# Tuning a nanobody against a MerR regulator

The target is a DNA-binding transcriptional MerR regulator from Actinomycetes.

Target sequence: MKVKGKPGMLIGELSRRTGVRTHQLRYYEAQGLLEPDRGAGGYREYTDDAVLTVNQITKLLGAGLSTEEIAHVLPCTTGPTPTLAPCPELLEGLRARLQALDDRLATLTRSREALADYIAVTERTAARRSPGPPTTPRGGQARA

Starting nanobody, numbered sequentially rather than by an antibody scheme: EVQLVESGGGLVQAGGSLRLSCVASGITVRRSALAWYRQPPGNERDWVATIFNRHIFYADSVKGRFTVSRDNAKNTLYLQMNSLEPEDTATYYCWDYKSQIWGQGTLVTVSS

Modelled complex:
């Protein structure tokens, strides 16, 4: 009698748990970022660690790293928390990427502020075009 | 338990070549993310190269001169160093990302 070890999950379940489509998961494997085991029927089997790995890949892609850059970063990751073990050779590149993100954030913030200003001015202008009824205590003085 | 043992260091003239070896036990070199680091005398440890799956990454200072390879049958990682310069003088270390275990190091001295 064979005692089955850790149950593996199939690519469909990994896709559901991570929100990443199966064709993208196969792409990650082709890029050497994800390395599933093969089950008895030859199908891909993943451990729970694969969920953490896929989530990390998604975060790093969102930060603007290429799949090659991600391949360099992944070995530096440790366990299920979103911390990276120090890899001093990568810090300069990661800081440059962070600076680029901060610059983009500043640009987006200025754009948001400009739109908010247009909206505020427009609302004040609309309110002035539709003033409340004139008050009678002021001798009927009204601004049209 | 993970153990890494470097060898192949020595004295070589500038322009020469050496091949360093890192023999592993407790891990399979084929499936591991591994790195070479070096520590010049009196300085901090510097990254040299990383191998992870099919990817190999090199520090700019060694690109084109150094080559990483594996021998899976011997469970050994290699660093082929060509066109050596005096600035390559250092103790060279093998490192395993997962276990965070260092080897003992092997000294390379490049004379001008």
């Amino acid at each position: 009698m064979k005692v089955k070890g850790k149950p593996g999950m199939l690519i469909g379940e990994l896709s559901r748990r991570t929100g990443v489509r199966t064709h993208q998961l196969r792409y990650y494997e082709a890029q050497g970022l994800l390395e599933p085991d093969r089950g008895a029927g030859g199908y891909r089997e993943y451990t729970d660690d694969a969920v953490l790995t896929v989530n990390q890949i998604t975060k790093l892609l969102g930060a603007g790293l290429s799949t090659e850059e991600i391949a360099h970063v992944l070995p530096c990751t440790t366990g299920p928390t979103p911390t990276l073990a120090p890899c001093p050779e990568l810090l300069e590149g990661l800081r440059a990427r962070l600076q680029a993100l901060d610059d983009r954030l500043a640009t987006l913030t200025r754009s948001r502020e400009a739109l908010a200003d247009y909206i505020a001015v427009t609302e004040r202008t609309a309110a002035r075009r539709s003033p409340g009824p004139p008050t009678t205590p002021r001798g009927g003085q009204a601004r049209a | 338990e993970v153990q890494l043992v470097e060898s192949g260091g020595g004295l070589v003239q500038a322009g020469g070549s050496l091949r360093l070896s890192c023999v592993a036990s407790g891990i399979t070199v084929r499936r591991s993310a591994l790195a070479w680091y070096r520590q010049p005398p009196g300085n901090e440890r510097d990254w040299v190269a990383t191998i992870f799956n099919r990817h190999i990454f090199y520090a700019d200072s060694v690109k084109g001169r150094f080559t990483v390879s594996r021998d899976n049958a011997k469970n050994t990682l290699y660093l082929q160093m060509n066109s050596l310069e005096p600035e390559d003088t250092a103790t060279y270390y093998c490192w395993d990302y997962k276990s965070q275990i260092w080897g003992q190091g092997t000294l390379v001295t490049v004379s001008s």

All structures and binding outcomes here are computed predictions, not measurements.

## CDR3 and CDR2 around target P75

Problem: The binder's Y97, in CDR3, rests against target P75, C76 and C87. What does Y97→V do to predicted binding?

Solution: It weakens predicted binding, so the starting design remains the running best. Valine reaches only P75, probably being too short to cover this nonpolar patch. New links elsewhere, including a salt bridge from binder R30 to target D37, do not compensate.

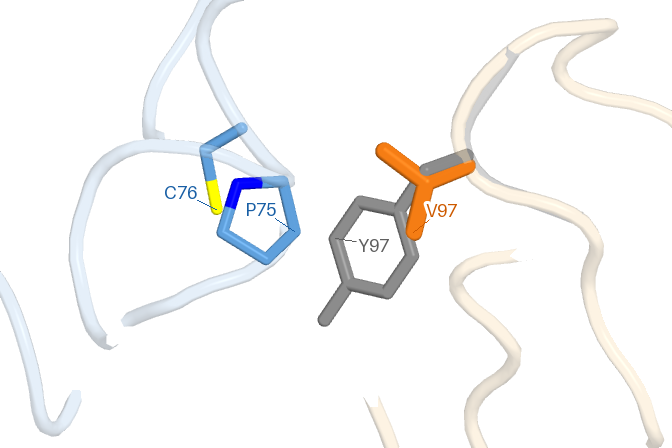
Y97→V beside target P75 and C76, with the old binder laid onto the new pose, the old side chain gray, the new one orange and target residues blue. In every panel, a dashed line is a polar contact in that particular model; the text counts only contacts that most of the models share.

Problem: Y97→M replaces the same ring on target P75, C76 and C87 with a flexible nonpolar chain. Would you keep this variant or drop it?

Solution: Drop it; modelled binding suffers. Methionine also holds only P75, while binder R30 gains contacts and W47 loses target E89. Hydrophobicity alone apparently cannot replace a broad, rigid ring.

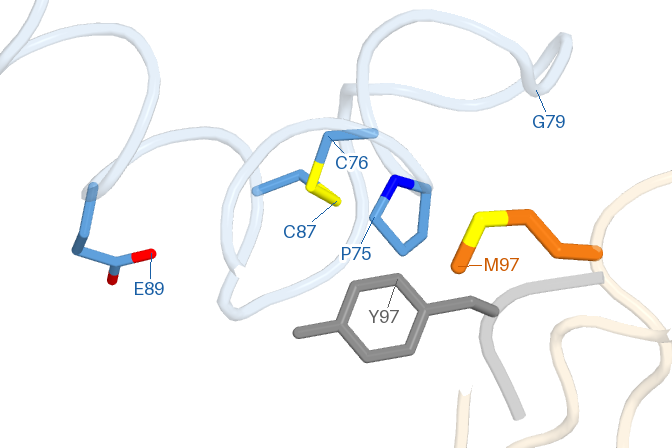
Y97→M with target P75, C76 and C87.

Problem: Y97→K brings a positive charge to where tyrosine meets target P75, C76 and C87. Is this variant predicted to bind less well than the running best?

Solution: Yes, much weaker binding is predicted. No reliable bound arrangement emerges, so there are no contacts to read, but burying a charge against proline and cysteines is likely costly.

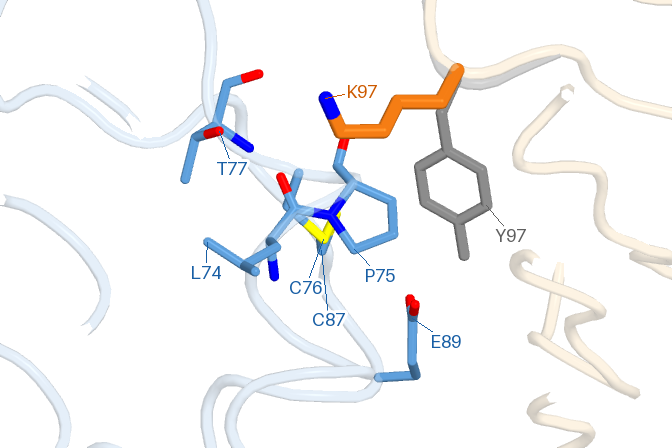
Y97→K laid onto the earlier design's pose, near target P75, C76, C87 and E89.

Problem: In CDR2, binder F52 lies against target A71, L74 and P75. What does F52→I do to predicted binding?

Solution: It weakens predicted binding severely, and the binder cannot be placed with confidence. Isoleucine is nonpolar too, so the loss may reflect its smaller, branched shape. F52 stays.

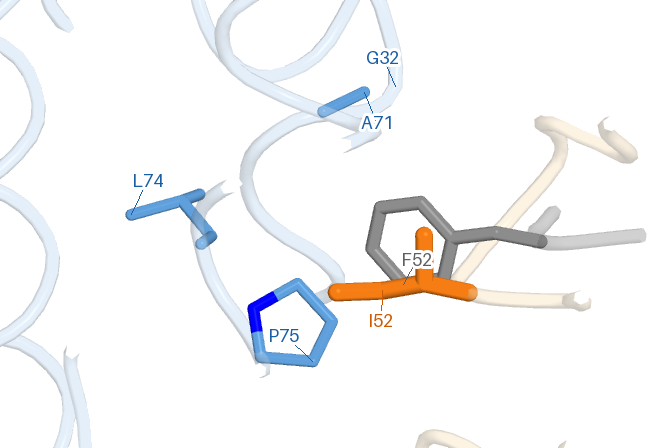
F52→I with target A71, L74 and P75.

Problem: Y97→F removes the hydroxyl from the ring that touches target P75, C76 and C87. Would you keep this variant or drop it?

Solution: Keep it; predicted binding improves, and this becomes the running best. Phenylalanine touches the same residues, so the contacts do not explain the gain. Plausibly, it preserves the ring's fit without the cost of drawing a hydroxyl out of water.

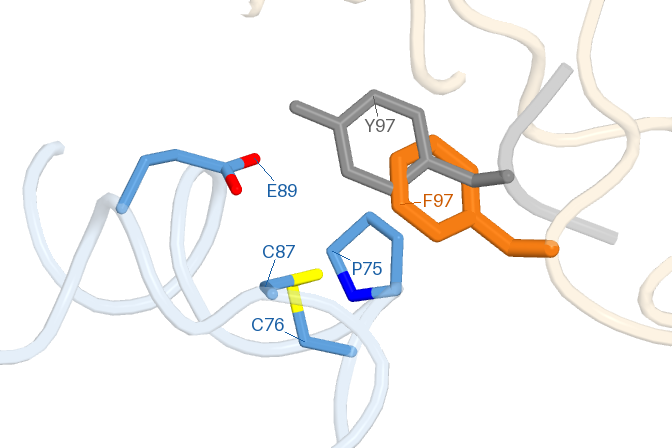
Y97→F with target P75, C76 and C87.

## CDR1 and CDR2 along target E29 to D37

Problem: In the running best, binder R31 in CDR1 forms a salt bridge with target D37. Would the R31→H variant be expected to bind less well?

Solution: No, comparable binding is expected, and R31 stays. Histidine only grazes target E35 and D37, which suggests that the salt bridge contributes little.

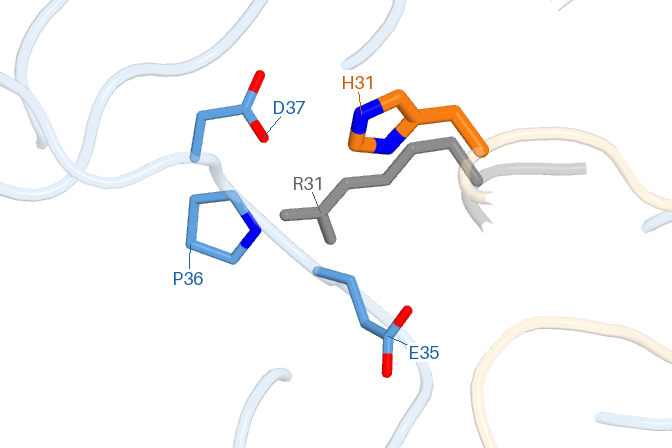
R31→H with target E35, P36 and D37.

Problem: R31→P replaces that same partner of target D37 with a residue that constrains the backbone. What does it do to predicted binding?

Solution: Nothing notable; predicted binding holds steady, and the swap is set aside. Proline makes no lasting contact with the target. Perhaps water satisfies D37 about as well as arginine does.

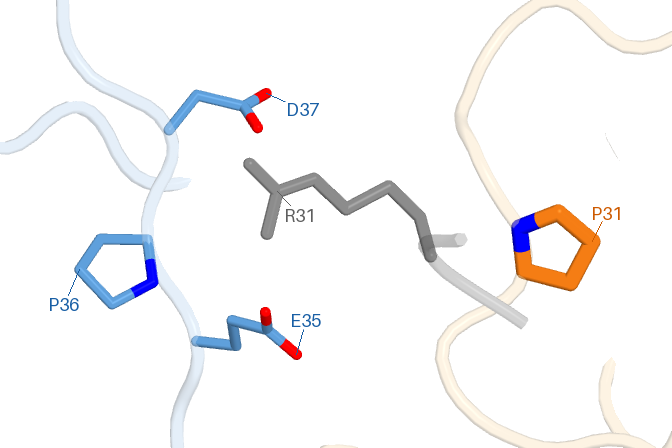
R31→P with target E35, P36 and D37.

Problem: Binder N53, in CDR2, hydrogen-bonds to the backbone of target G32 and touches G32 and E35. Would you keep the N53→Y variant or drop it?

Solution: Either way; computed binding hardly shifts, and N53 stays. Tyrosine lies along target G32, L33, L34 and E35 and hydrogen-bonds to the E35 backbone. Framework losses may offset this: binder Y37 gives up its hydrogen bond to target E89, and binder W47 leaves target H72.

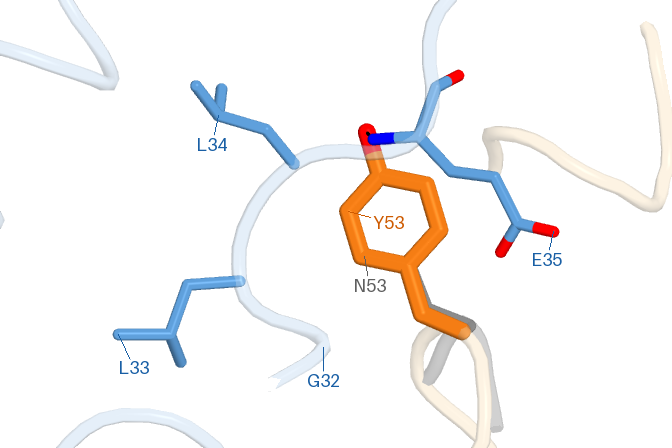
N53→Y with target G32, L33, L34 and E35.

Problem: Binder R30, in CDR1, has no consistent target contact. Is the R30→Y variant predicted to bind less well than the running best?

Solution: No, similar binding is predicted, and R30 stays. Tyrosine finds no regular partner either, so there is probably little to gain or lose.

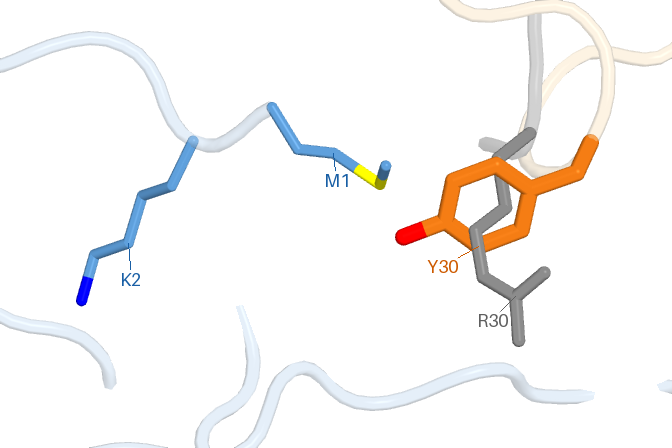
R30→Y with target M1 and K2.

Problem: Binder R54, in CDR2, hydrogen-bonds to the backbone of target E29 and A30. What does R54→W do to predicted binding?

Solution: Little; modelled binding holds level, and R54 stays. Tryptophan leans on target A30, Q31 and G32, while binder Y37 loses its bond to target E89. The added packing may roughly balance the lost hydrogen bonds.

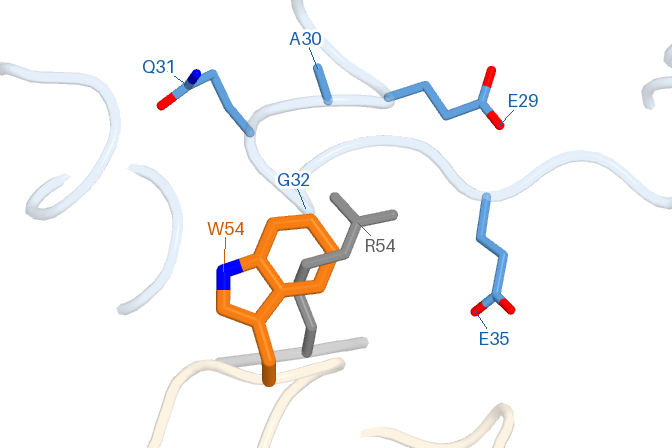
R54→W with target E29, A30, Q31 and G32.

## CDR3 beside target P75 to P86

Problem: Binder Q100, in CDR3, only brushes target T78 and P86. Would you keep the Q100→G variant or drop it?

Solution: Keep it; predicted binding improves, and G100 joins F97 in the running best. Glycine itself just skims target P80, but the framework contacts shift. Binder Y37 now rests on target L84 and hydrogen-bonds to the A85 backbone, and binder W47 meets target A85. Both let go of target E89, and W47 also leaves target H72. Removing the side chain, or loosening the loop, may let the framework settle more favorably.

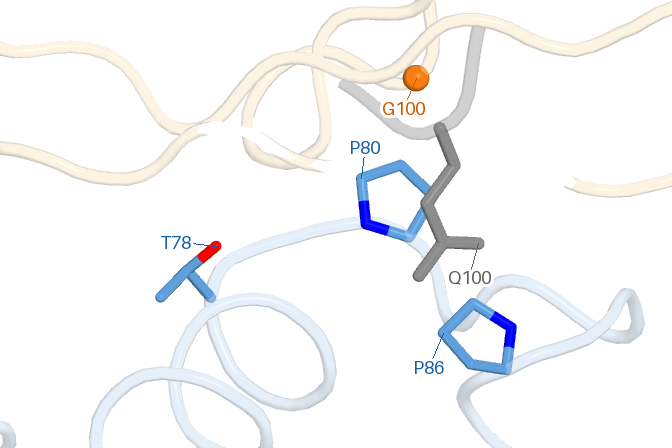
Q100→G with target T78, P80 and P86.

Problem: Binder F97 now rests only on target P75. Would the F97→D variant be expected to bind less well than the running best?

Solution: Yes, far weaker binding is predicted, and no dependable complex emerges. As with lysine, the likely difficulty is a charge facing a nonpolar surface, added to the loss of the ring.

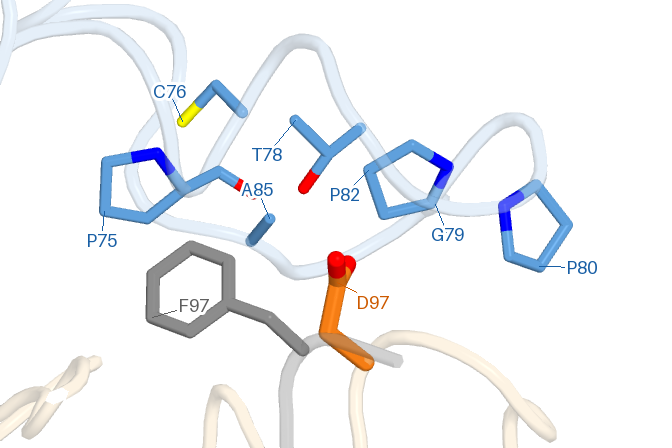
F97→D with target P75, C76 and nearby residues including T78 and P80.

## Polar contacts of CDR1 and CDR2

Problem: With G100 in place, binder R31 lies against target E35 and D37 and forms a salt bridge with D37. What does R31→H do to predicted binding in this setting?

Solution: Nothing notable; predicted binding is about the same, and R31 stays. Histidine now hydrogen-bonds to target D37 and the E35 backbone. Since even proline is tolerated in the earlier design, the position probably matters little.

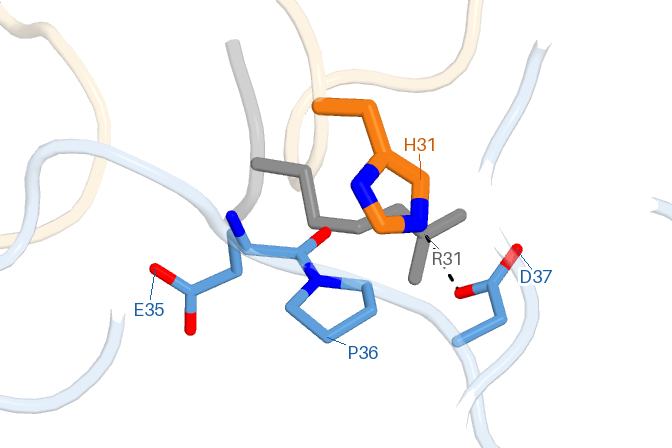
R31→H beside target E35, P36 and D37.

Problem: Binder H55, in CDR2, touches target G32, E68 and A71, and hydrogen-bonds to E68 and the Q31 backbone. Would you keep the H55→Y variant or drop it?

Solution: Either way; expected binding is similar, and H55 stays. Tyrosine preserves the packing and the backbone bond but lacks the bond to target E68, which therefore seems dispensable.

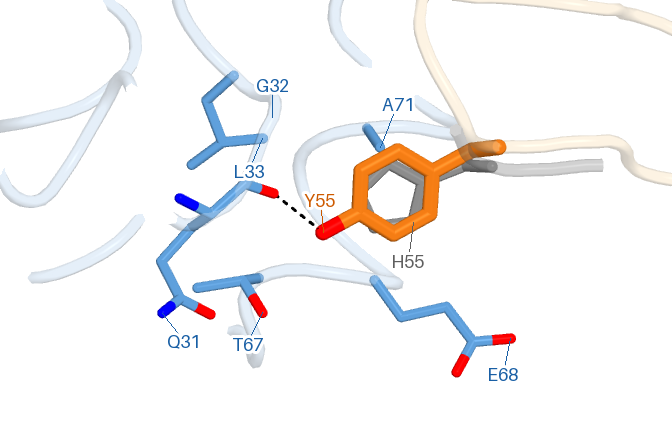
H55→Y with target Q31, G32, E68 and A71.

## CDR3 against target P75

Problem: F97→T puts a small, polar, uncharged side chain where the binder's ring meets target P75. Is this variant predicted to bind less well than the running best?

Solution: Yes, much weaker binding is predicted, so F97 stays. Threonine still touches P75, so the contacts alone do not explain the drop. It probably buries less nonpolar surface while bringing a hydroxyl to an unsuitable spot.

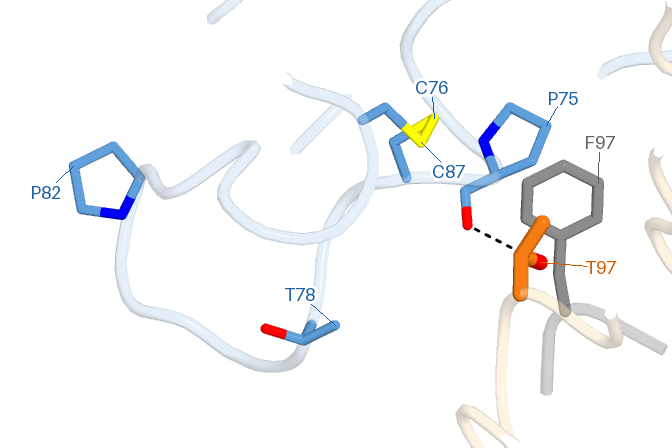
F97→T with target P75, C76 and C87.

## The whole interface

The best design is Y97→F + Q100→G. It is predicted to bind far better than the starting nanobody, though confidence in its modelled interface is moderate.

Final sequence: EVQLVESGGGLVQAGGSLRLSCVASGITVRRSALAWYRQPPGNERDWVATIFNRHIFYADSVKGRFTVSRDNAKNTLYLQMNSLEPEDTATYYCWDFKSGIWGQGTLVTVSS

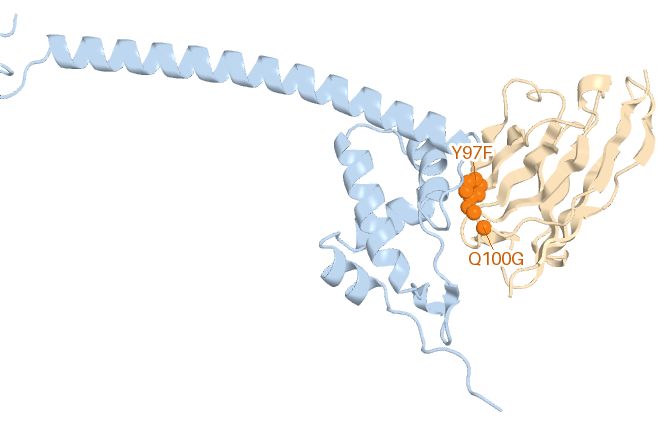
The final complex, with the target pale blue, the binder pale orange and the side chains that differ from the start as orange spheres.

The predictions favor aromatic rings around target P75, with phenylalanine the best residue tried at binder positions 52 and 97. They also favor glycine over glutamine at binder position 100, which comes with framework Y37 and W47 lying along target L84 to P86. Those framework residues, like binder A33, F57 and W102, make contacts whose importance is untested.

Binder positions 30, 31, 53, 54 and 55 tolerate the swaps tried, but larger rings or different polar contacts there bring no clear predicted gain. What the predictions advise against is replacing either ring at target P75 with an aliphatic side chain, or placing a charged or small polar residue at binder position 97.